Antibody Fv variants against the enamine deaminase RidA

The target is RidA, an enamine deaminase from Pseudomonadota. The site is a largely helical surface with flanking loops, where many charged side chains surround a small hydrophobic patch.

Target sequence: MKHILPAGWARPKGYSNGIIAKGEVFFIAGVVGWNNDEVFESDNLVDQFRQALLNIRAILEAGNAGPEHITRMTWYVTEMDGYRTQLPEFGAIYKEIIGKNFPVMACVGVTALVERQAKIEIEVTAVL

Starting Fv: VH: QVQLQESGPGLVKPSQTLSLTCSFSGFSLSRSSIGIGWIRQPSGKGLEWLAYILADDDKYYNPSLKSRLTISKDTSKNQVSLKITSVTAADTAVYFCARIQNFSFSYWGQGTLVTVSS VL: DIQMTQSTSSLSASVGDRVTITCRASQRAYWVVAWYQQKPGKAVKLLIYYAKVLHSGVPSRFSGSGSGTDYTLTISSLQQEDFATYFCQQFSRFRYTFGQGTKLEIK

Predicted starting complex, target first:
């Protein structure tokens, strides 16, 4: 895949402005931070973020893919101030689970998620 | 097929540096989520993780031994090396290398015994 | 620092028995738990990763379960070749931690 940065733009921190990719497209549904029995073990945003990323890793493995194949992530959060005030902890968890893979990203606040206990939902597209 | 093999000195004197090499085949360190880890087992004891290195050259060490450990890779030779400085009798163990995948050790070498003795 | 505890160091059983081995993490493990089999003179084998997923080539009599801090390995009908030492392992904060091991012996 090819990471795109327009000439003269500042380098993005922890994401890519654009990606051109060719190959087999792997669409991953919106993933929440519940365990693989669909039980939320924590109501904490950071704990749910960790679990959601681990769930994404498991889905990638099932499709014979890895975190290096991720091209796009969209994060839907219900508690945006919880995210903004804990950026270093989110960064550390991201590095631990996804590694130094920086897809195109959006993180947006939403009023609700379908799962009432969910604090975050993450949608991923990968290309193999 | 995936194979890993450890090689080491067999016998090392106290205070010296122990050098170990993991040679592997059947896969490459080309995906950032794949790596090689080192684990040891003293006779009659459990398993202790020592260090790992990922394909992107990120390195992590067991904090209890971190100042004594150095891990490195030679991608052209499909080898990963571990050095342990200032060895003592407590470093006598069977040393294993293993492939890291999905936060686990998916394939292991047979192990190599290292004895620290004067 | 995260610890994995296998409270049973040794277990006796007979061929055909159902055997359960337990592992407790000192903190939530997020289902990032693996189980290993070790026999004397043999390479260690991965049995289960992500708490429940069988590694390639592992017989279906092996299964894993658990959540939070409590995880188990079950052998539904013990075979002669299953007498070995079993270790659990978790990954968190860039570190791998093993349980102390449970030796499964012939009765």
């Amino acid at each position: 895949m090819k990471h795109i940065l327009p000439a003269g733009w500042a380098r993005p921190k922890g994401y890519s402005n654009g990606i051109i990719a060719k190959g087999e497209v792997f669409f991953i549904a919106g993933v929440v931070g519940w365990n693989n029995d669909e039980v939320f073990e924590s109501d904490n945003l950071v704990d749910q973020f960790r679990q959601a990323l681990l769930n994404i890793r498991a889905i990638l493995e099932a499709g014979n893919a890895g975190p290096e194949h991720i091209t796009r992530m969209t994060w839907y959060v219900t508690e945006m101030d919880g995210y903004r005030t804990q950026l270093p902890e989110f960064g550390a968890i991201y590095k631990e689970i996804i590694g130094k893979n920086f897809p195109v990203m959006a993180c947006v606040g939403v009023t609700a998620l379908v799962e009432r206990q969910a604090k975050i939902e993450i949608e991923v597209t990968a290309v193999l | 097929q995936v194979q890993l093999q450890e090689s080491g000195p067999g016998l090392v004197k106290p205070s010296q540096t122990l050098s170990l090499t993991c040679s592997f085949s059947g896969f490459s360190l080309s995906r950032s989520s794949i790596g090689i880890g080192w684990i040891r087992q003293p006779s009659g004891k459990g398993l202790e993780w020592l260090a790992y290195i990922l394909a992107d050259d990120d390195k992590y060490y067991n904090p209890s031994l971190k100042s004594r450990l150095t891990i490195s890779k030679d991608t052209s030779k499909n080898q990963v090396s571990l050095k342990i400085t200032s060895v003592t009798a407590a470093d006598t163990a069977v040393y294993f290398c293993a492939r890291i995948q999905n936060f686990s050790f998916s394939y292991w070498g047979q192990g190599t015994l290292v004895t620290v003795s004067s | 620092d995260i610890q994995m505890t296998q409270s049973t160091s040794s277990l006796s059983a007979s061929v055909g028995d159902r055997v359960t081995i337990t592992c407790r993490a000192s903190q939530r493990a997020y289902w990032v738990v693996a189980w290993y089999q070790q026999k004397p003179g043999k390479a260690v084998k991965l049995l289960i990763y992500y708490a429940k997923v069988l590694h390639s080539g592992v017989p279906s009599r092996f299964s894993g379960s658990g959540s939070g801090t409590d995880y188990t390995l079950t052998i539904s009908s013990l075979q002669q070749e299953d007498f070995a030492t079993y270790f659990c392992q978790q990954f968190s904060r860039f570190r791998y931690t093993f349980g102390q091991g449970t030796k499964l012996e012939i009765k």

Numbering runs sequentially along each chain and follows no antibody scheme. Binder residues carry a VH or VL label. All structures and binding effects here come from computation, not measurement. Each design is made from and compared with the baseline, the best design so far.

VL Y30T/W31H likely disfavors complex formation by a wide margin. In the starting CDR-L1, VL Tyr30 hydrogen-bonds to target Asp47 and lies against Arg50, Gln51 and Leu54, while VL Trp31 rests on target Asn35 and Asn36. The threonine bonds to Arg50 and keeps only the Leu54 packing; the histidine touches Asn36 and Leu54 and bonds to Gln51. Lost aromatic surface may be the cost, though the two mutations are not separated.

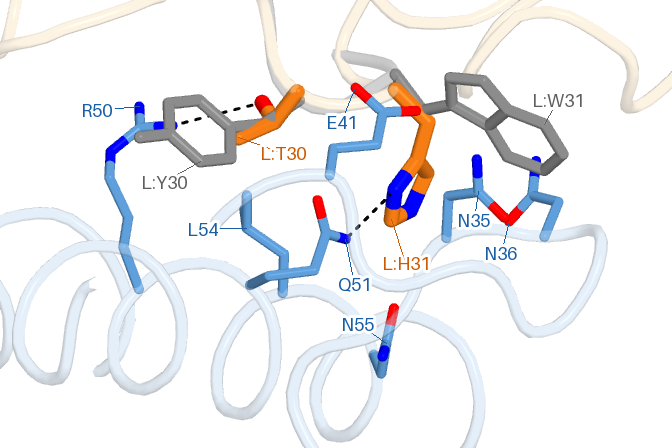
VL Y30T/W31H near target Asn36, Arg50, Gln51 and Leu54, with old side chains gray, new ones orange and target residues blue. The close-ups each come from a single predicted structure, whose polar contacts are dashed; a bond that most other predictions lack is treated as absent in the text.

For VH N102A, the predicted effect is favorable for binding. The CDR-H3 asparagine hydrogen-bonds to target Glu61, whereas alanine simply sits against it. VL Tyr50 now bonds to Glu61, and CDR-H1 gains contacts with target Glu68 and His69. A smaller residue may let the neighboring loops settle closer. This design becomes the baseline.

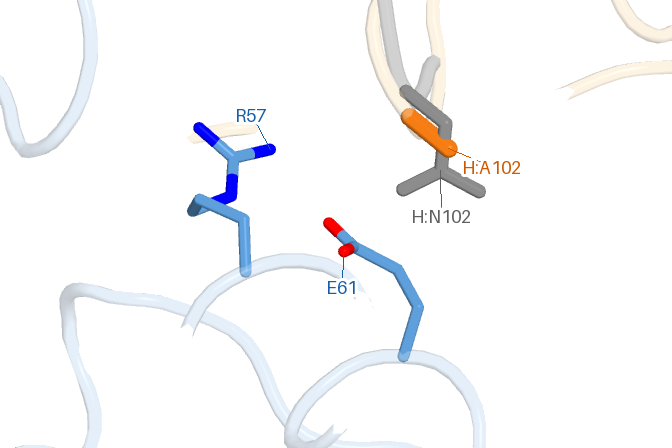
VH N102A beside target Arg57 and Glu61.

VH A102N/VL F91R is predicted to underperform the baseline badly. VH Ala102 touches target Glu61 and VL Phe91, in CDR-L3, touches target Glu96, but the variant cannot be placed reliably, so its contacts are unknown. The starting Fv forms a defined interface with VH Asn102, which suggests that the arginine is hard to accommodate.

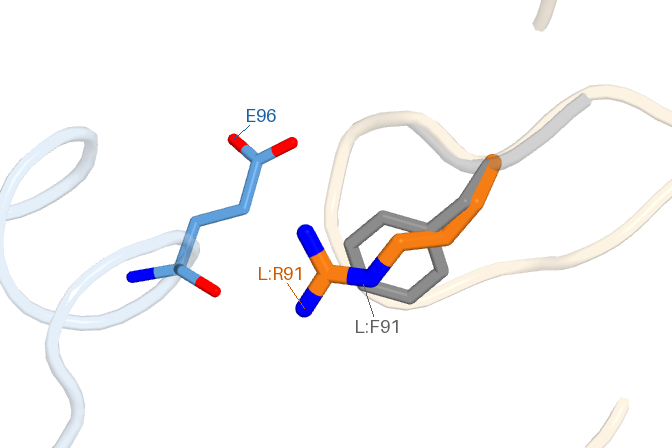
VL F91R near target Glu96, with the variant overlaid on the baseline pose.

VH D58S/F103R likely disfavors complex formation strongly. In the baseline, VH Asp58 in CDR-H2 forms a salt bridge with target Lys100, and VH Phe103 in CDR-H3 nestles against target Leu54, Arg57 and Ile97. The variant has no dependable modelled arrangement. Losing the ion pair could hurt, as could putting a positive charge on a hydrophobic patch beside Arg57.

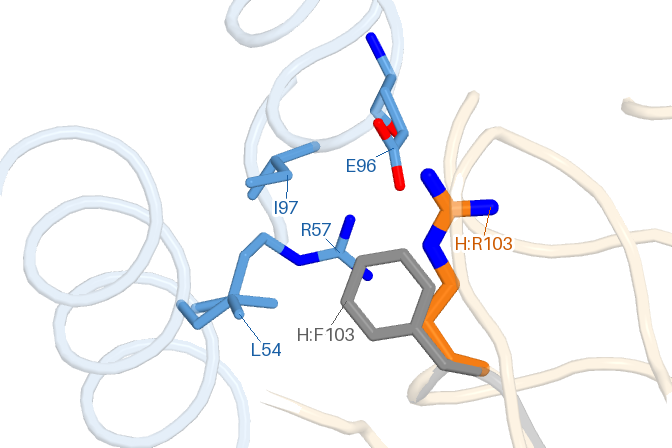
VH F103R overlaid on the baseline pose, with target Leu54, Arg57, Glu96 and Ile97.

The computed effect of VL Y30F is neutral for binding. Without the hydroxyl, the hydrogen bond to target Asp47 disappears, but the ring touches Asp47 and still covers Arg50, Gln51 and Leu54. The ring therefore seems to matter more than its polar tip. The baseline keeps tyrosine.

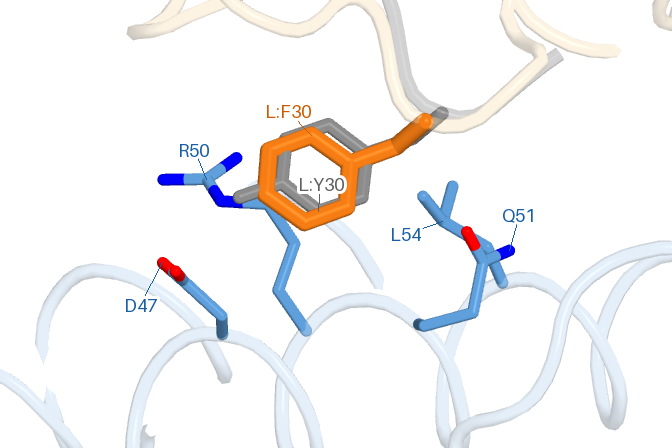
VL Y30F against target Asp47, Arg50, Gln51 and Leu54.

VL K52Q is expected to fall far short of the baseline. This CDR-L2 lysine leans on target Asn36 and hydrogen-bonds to its backbone, near Asp37. With glutamine, the position of the Fv is uncertain. The mutation removes a positive charge, but the contacts do not establish why the penalty is so large.

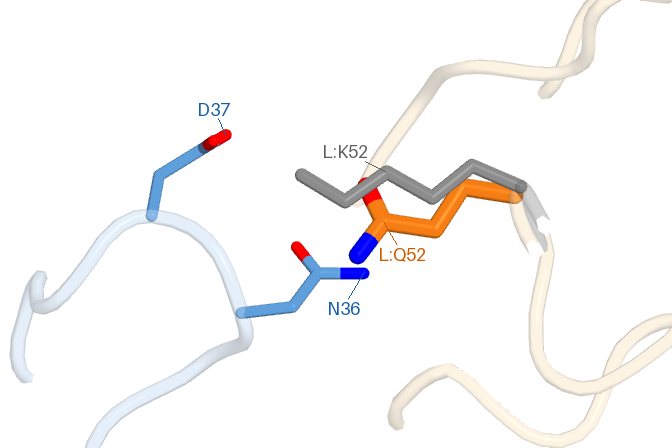
VL K52Q overlaid on the baseline pose, beside target Asn36 and Asp37.

VH S33F likely leaves complex formation about unchanged. The CDR-H1 serine touches target Pro67 and hydrogen-bonds to Glu68. Phenylalanine gives up that bonding and spreads over target Arg57, Pro67 and the stretch from Glu96 to Gly99, while VH Arg31, Asp58 and Ala102 each lose some packing. Gains and losses appear to cancel, and serine stays.

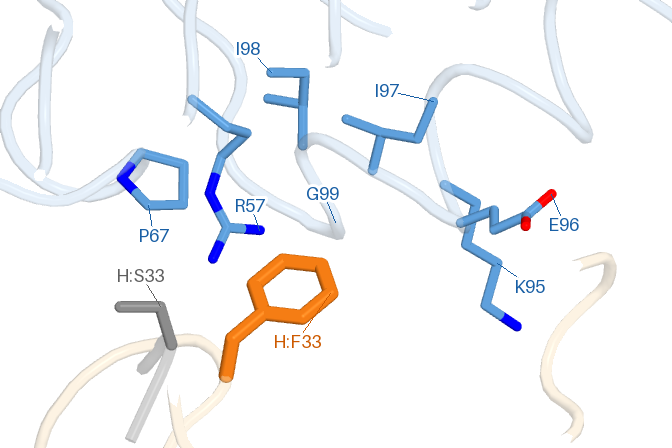
VH S33F among target Arg57, Pro67, Glu96, Ile97, Ile98 and Gly99.

For VH S32R/VL F94I, the predicted effect is strongly unfavorable for binding. VH Ser32 in CDR-H1 hydrogen-bonds to target Asn101, whereas arginine only grazes Glu68. VL Phe94 in CDR-L3 covers target Lys95 and Glu96, whereas isoleucine reaches Glu96 alone. VH Ser33 also loses its bonds to Glu68, hinting at a disturbed CDR-H1, but either mutation may contribute.

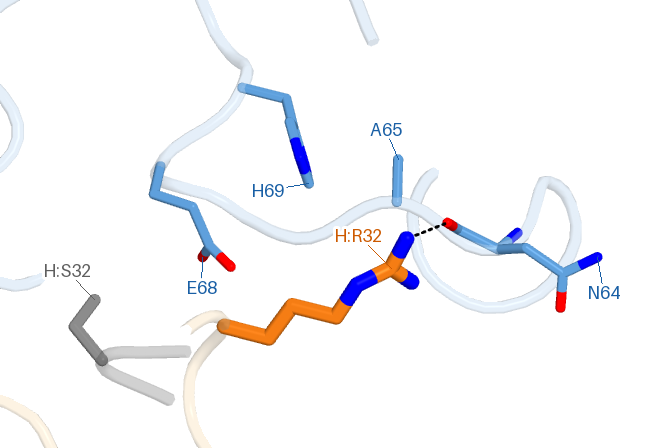
VH S32R near target Asn64, Ala65, Glu68 and His69, with the baseline Fv overlaid on the new pose.

VL F94L is predicted to underperform the baseline. Leucine keeps the contact with target Glu96 but misses Lys95, as isoleucine does, and VH Ser32 loses its bond to target Asn101. The flat phenyl ring probably spans the Lys95 and Glu96 side chains better than a branched aliphatic group can.

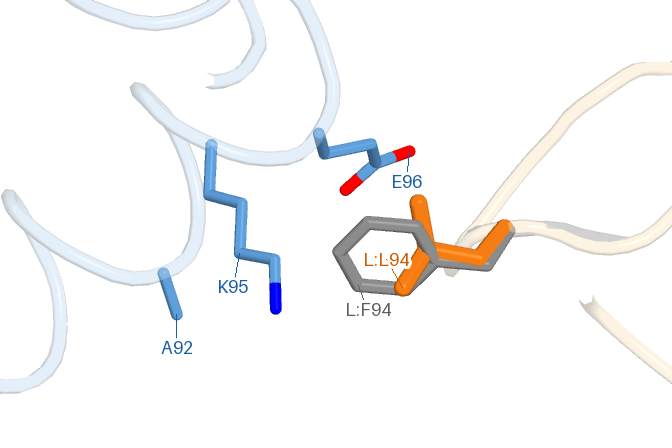
VL F94L beside target Ala92, Lys95 and Glu96.

VL W31Q likely favors complex formation. In the baseline, tryptophan lies across target Asn35, Asn36, Asn55 and Ala58. Glutamine stays against Asn35 and Asn36 and adds hydrogen bonds to the side chain and backbone of Asn36. This polar loop seems to suit an amide partner better than a bulky ring. The mutation is carried forward.

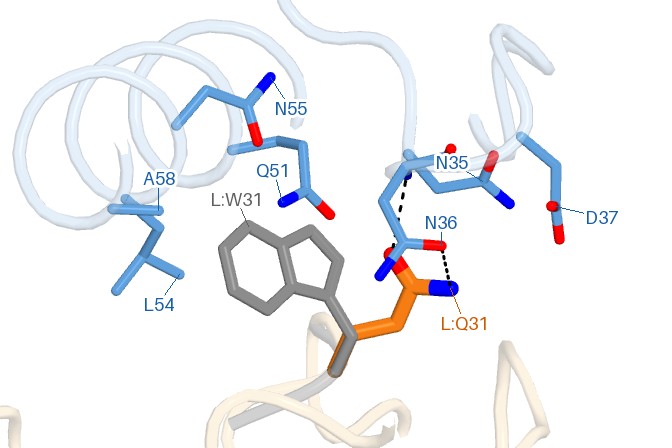
VL W31Q with target Asn35, Asn36, Asn55 and Ala58.

The computed effect of VL K52R/S92Y is favorable for binding. Arginine does what lysine does in the current baseline, touching target Asn36 and pairing with Asp37. In CDR-L3, VL Ser92 scarcely reaches target Glu96, while tyrosine rests against Arg50. That added packing is a plausible source of the gain, but neither mutation is tested alone. Both enter the baseline.

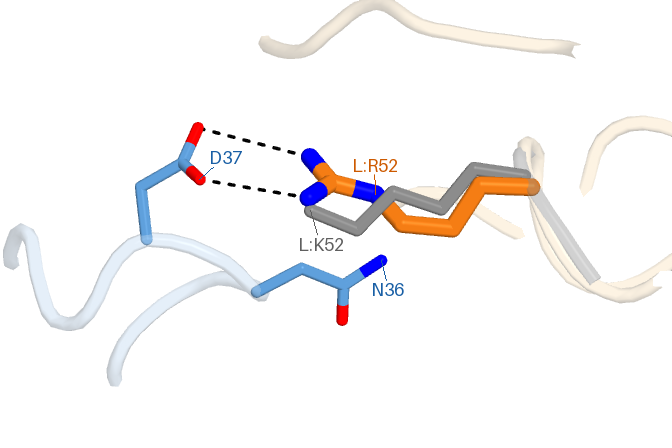
VL K52R beside target Asn36 and Asp37.

VL R28E/F91V is expected to underperform the baseline. VL Arg28 in CDR-L1 forms salt bridges with target Glu41 and Asp47 and bonds to the Glu41 backbone. Glutamate loses these and brings a like charge close to Glu41. Valine lacks the contact that VL Phe91 makes with target Glu96. Repulsion is a reasonable explanation, although the lost packing could also count.

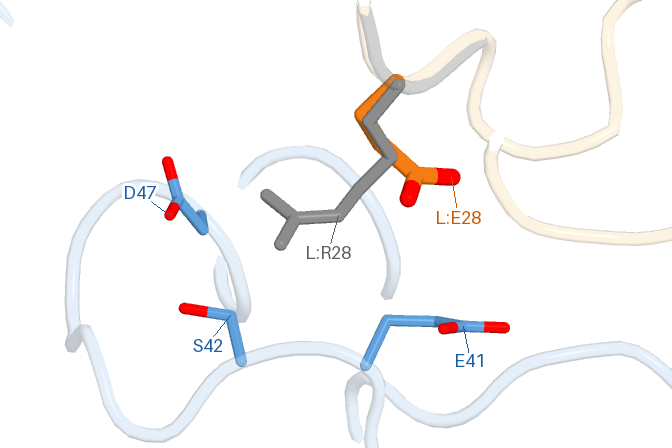
VL R28E near target Glu41, Ser42 and Asp47.

VH A102S likely makes little difference to complex formation. Serine replaces alanine's packing against target Glu61 with a hydrogen bond, and VL Tyr50 loses touch with target Arg57. Asparagine also bonds to Glu61 yet fares worse than alanine, so small size appears more important here than the bond. Alanine is retained.

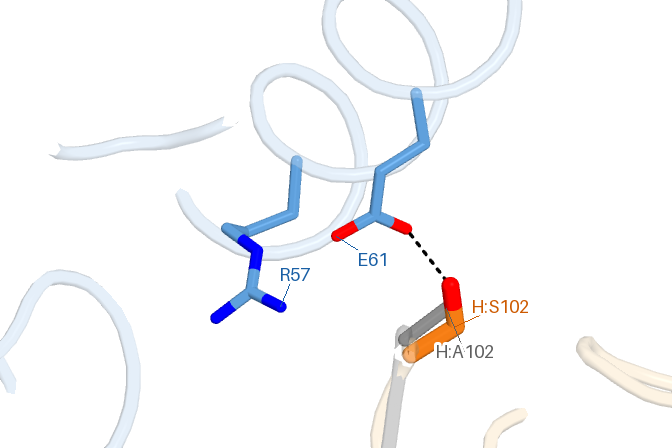
VH A102S beside target Arg57 and Glu61.

For VL Y92D, the predicted effect is neutral for binding. Tyrosine's packing against target Arg50 gives way to a salt bridge with the same residue, but the aspartate also sits near target Glu96. The attraction may be offset by that repulsion and the missing ring. Tyrosine stays in the baseline.

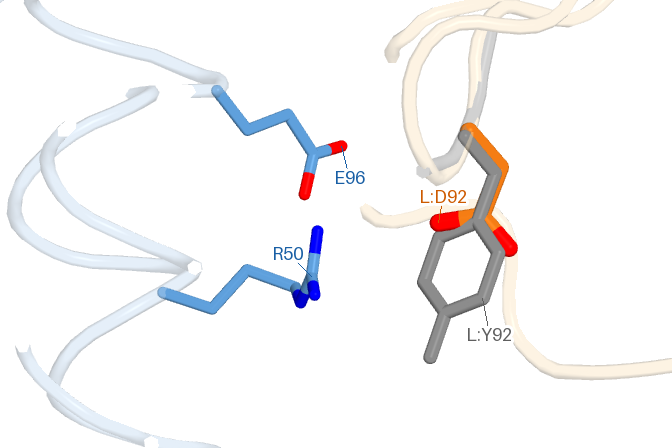
VL Y92D with target Arg50 and Glu96.

VL F91N is predicted to roughly match the baseline. Phenylalanine touches target Glu96, whereas asparagine makes no lasting target contact, and the bond from VH Ser32 to target Asn101 is lost too. Both contacts thus seem dispensable, which points indirectly to the charge reversal as the main problem in VL R28E/F91V. Phenylalanine is kept.

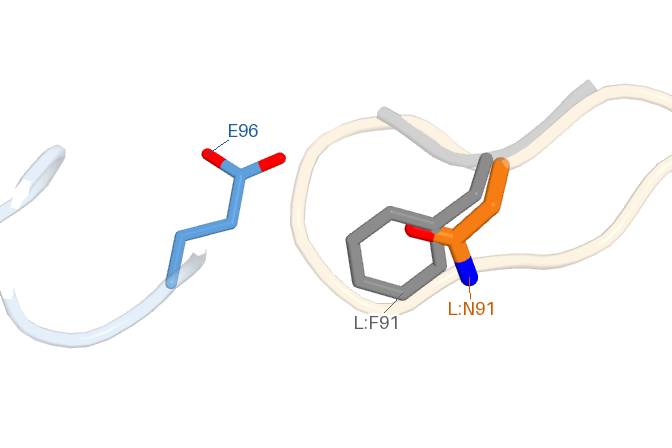
VL F91N near target Glu96.

VL R52L likely leaves complex formation largely unaffected. Leucine still rests on target Asn36 but cannot pair with Asp37. Nearby, VL Tyr30 gains packing against target Asp47, and VL Gln31 trades bonds with target Glu41 and Gln51 for one to the Asn36 backbone. The salt bridge appears optional in this setting, so charge loss alone is a poor explanation for VL K52Q. Arginine is retained.

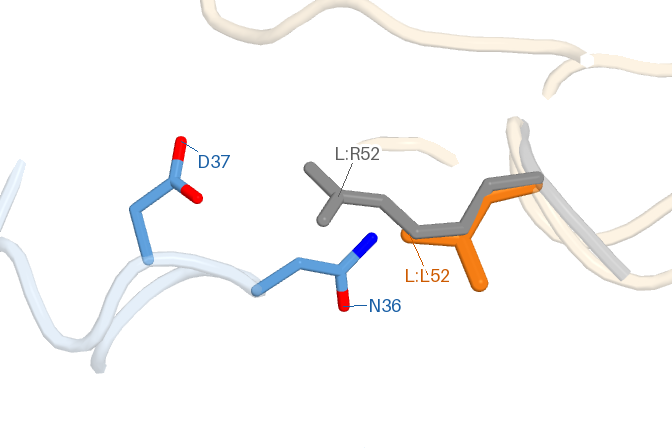
VL R52L beside target Asn36 and Asp37.

The best design overall carries VH N102A and VL W31Q/K52R/S92Y. It is predicted to bind far better than the starting Fv, and its interface is modelled with confidence.

Final Fv: VH: QVQLQESGPGLVKPSQTLSLTCSFSGFSLSRSSIGIGWIRQPSGKGLEWLAYILADDDKYYNPSLKSRLTISKDTSKNQVSLKITSVTAADTAVYFCARIQAFSFSYWGQGTLVTVSS VL: DIQMTQSTSSLSASVGDRVTITCRASQRAYQVVAWYQQKPGKAVKLLIYYARVLHSGVPSRFSGSGSGTDYTLTISSLQQEDFATYFCQQFYRFRYTFGQGTKLEIK

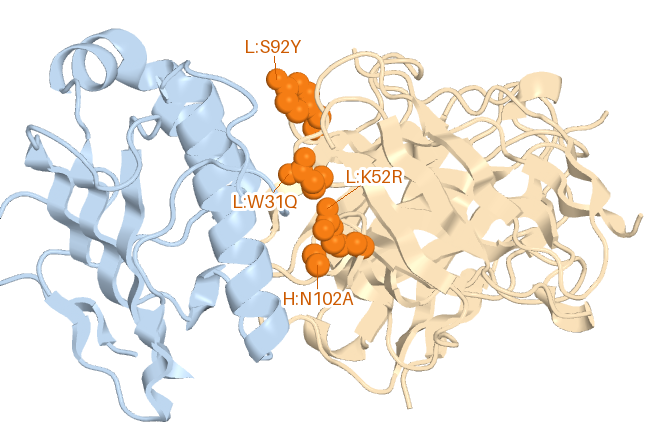
The whole final complex, with the target pale blue, the Fv pale orange and side chains that differ from the start as orange spheres.

Against this site, the predictions favor aromatic rings over the helices: tyrosine or phenylalanine at VL 30 along target Arg50, Gln51 and Leu54, and phenylalanine at VL 94 across target Lys95 and Glu96. They favor a small residue, alanine or serine, at VH 102 facing target Glu61, and glutamine over tryptophan at VL 31 by target Asn35 and Asn36. VL 92 can engage target Arg50 through either tyrosine or aspartate. VH Phe103 on target Leu54 and Ile97 also looks worth keeping, as do the salt bridges from VL Arg28 to target Glu41 and Asp47 and from VH Asp58 to target Lys100, though that evidence comes from paired mutations.

The predictions argue against branched aliphatic residues at VL 94 and against glutamine at VL 52, where lysine, arginine and leucine all serve. Less directly, they warn against an acid at VL 28 and against arginine at VH 32, VH 103 or VL 91.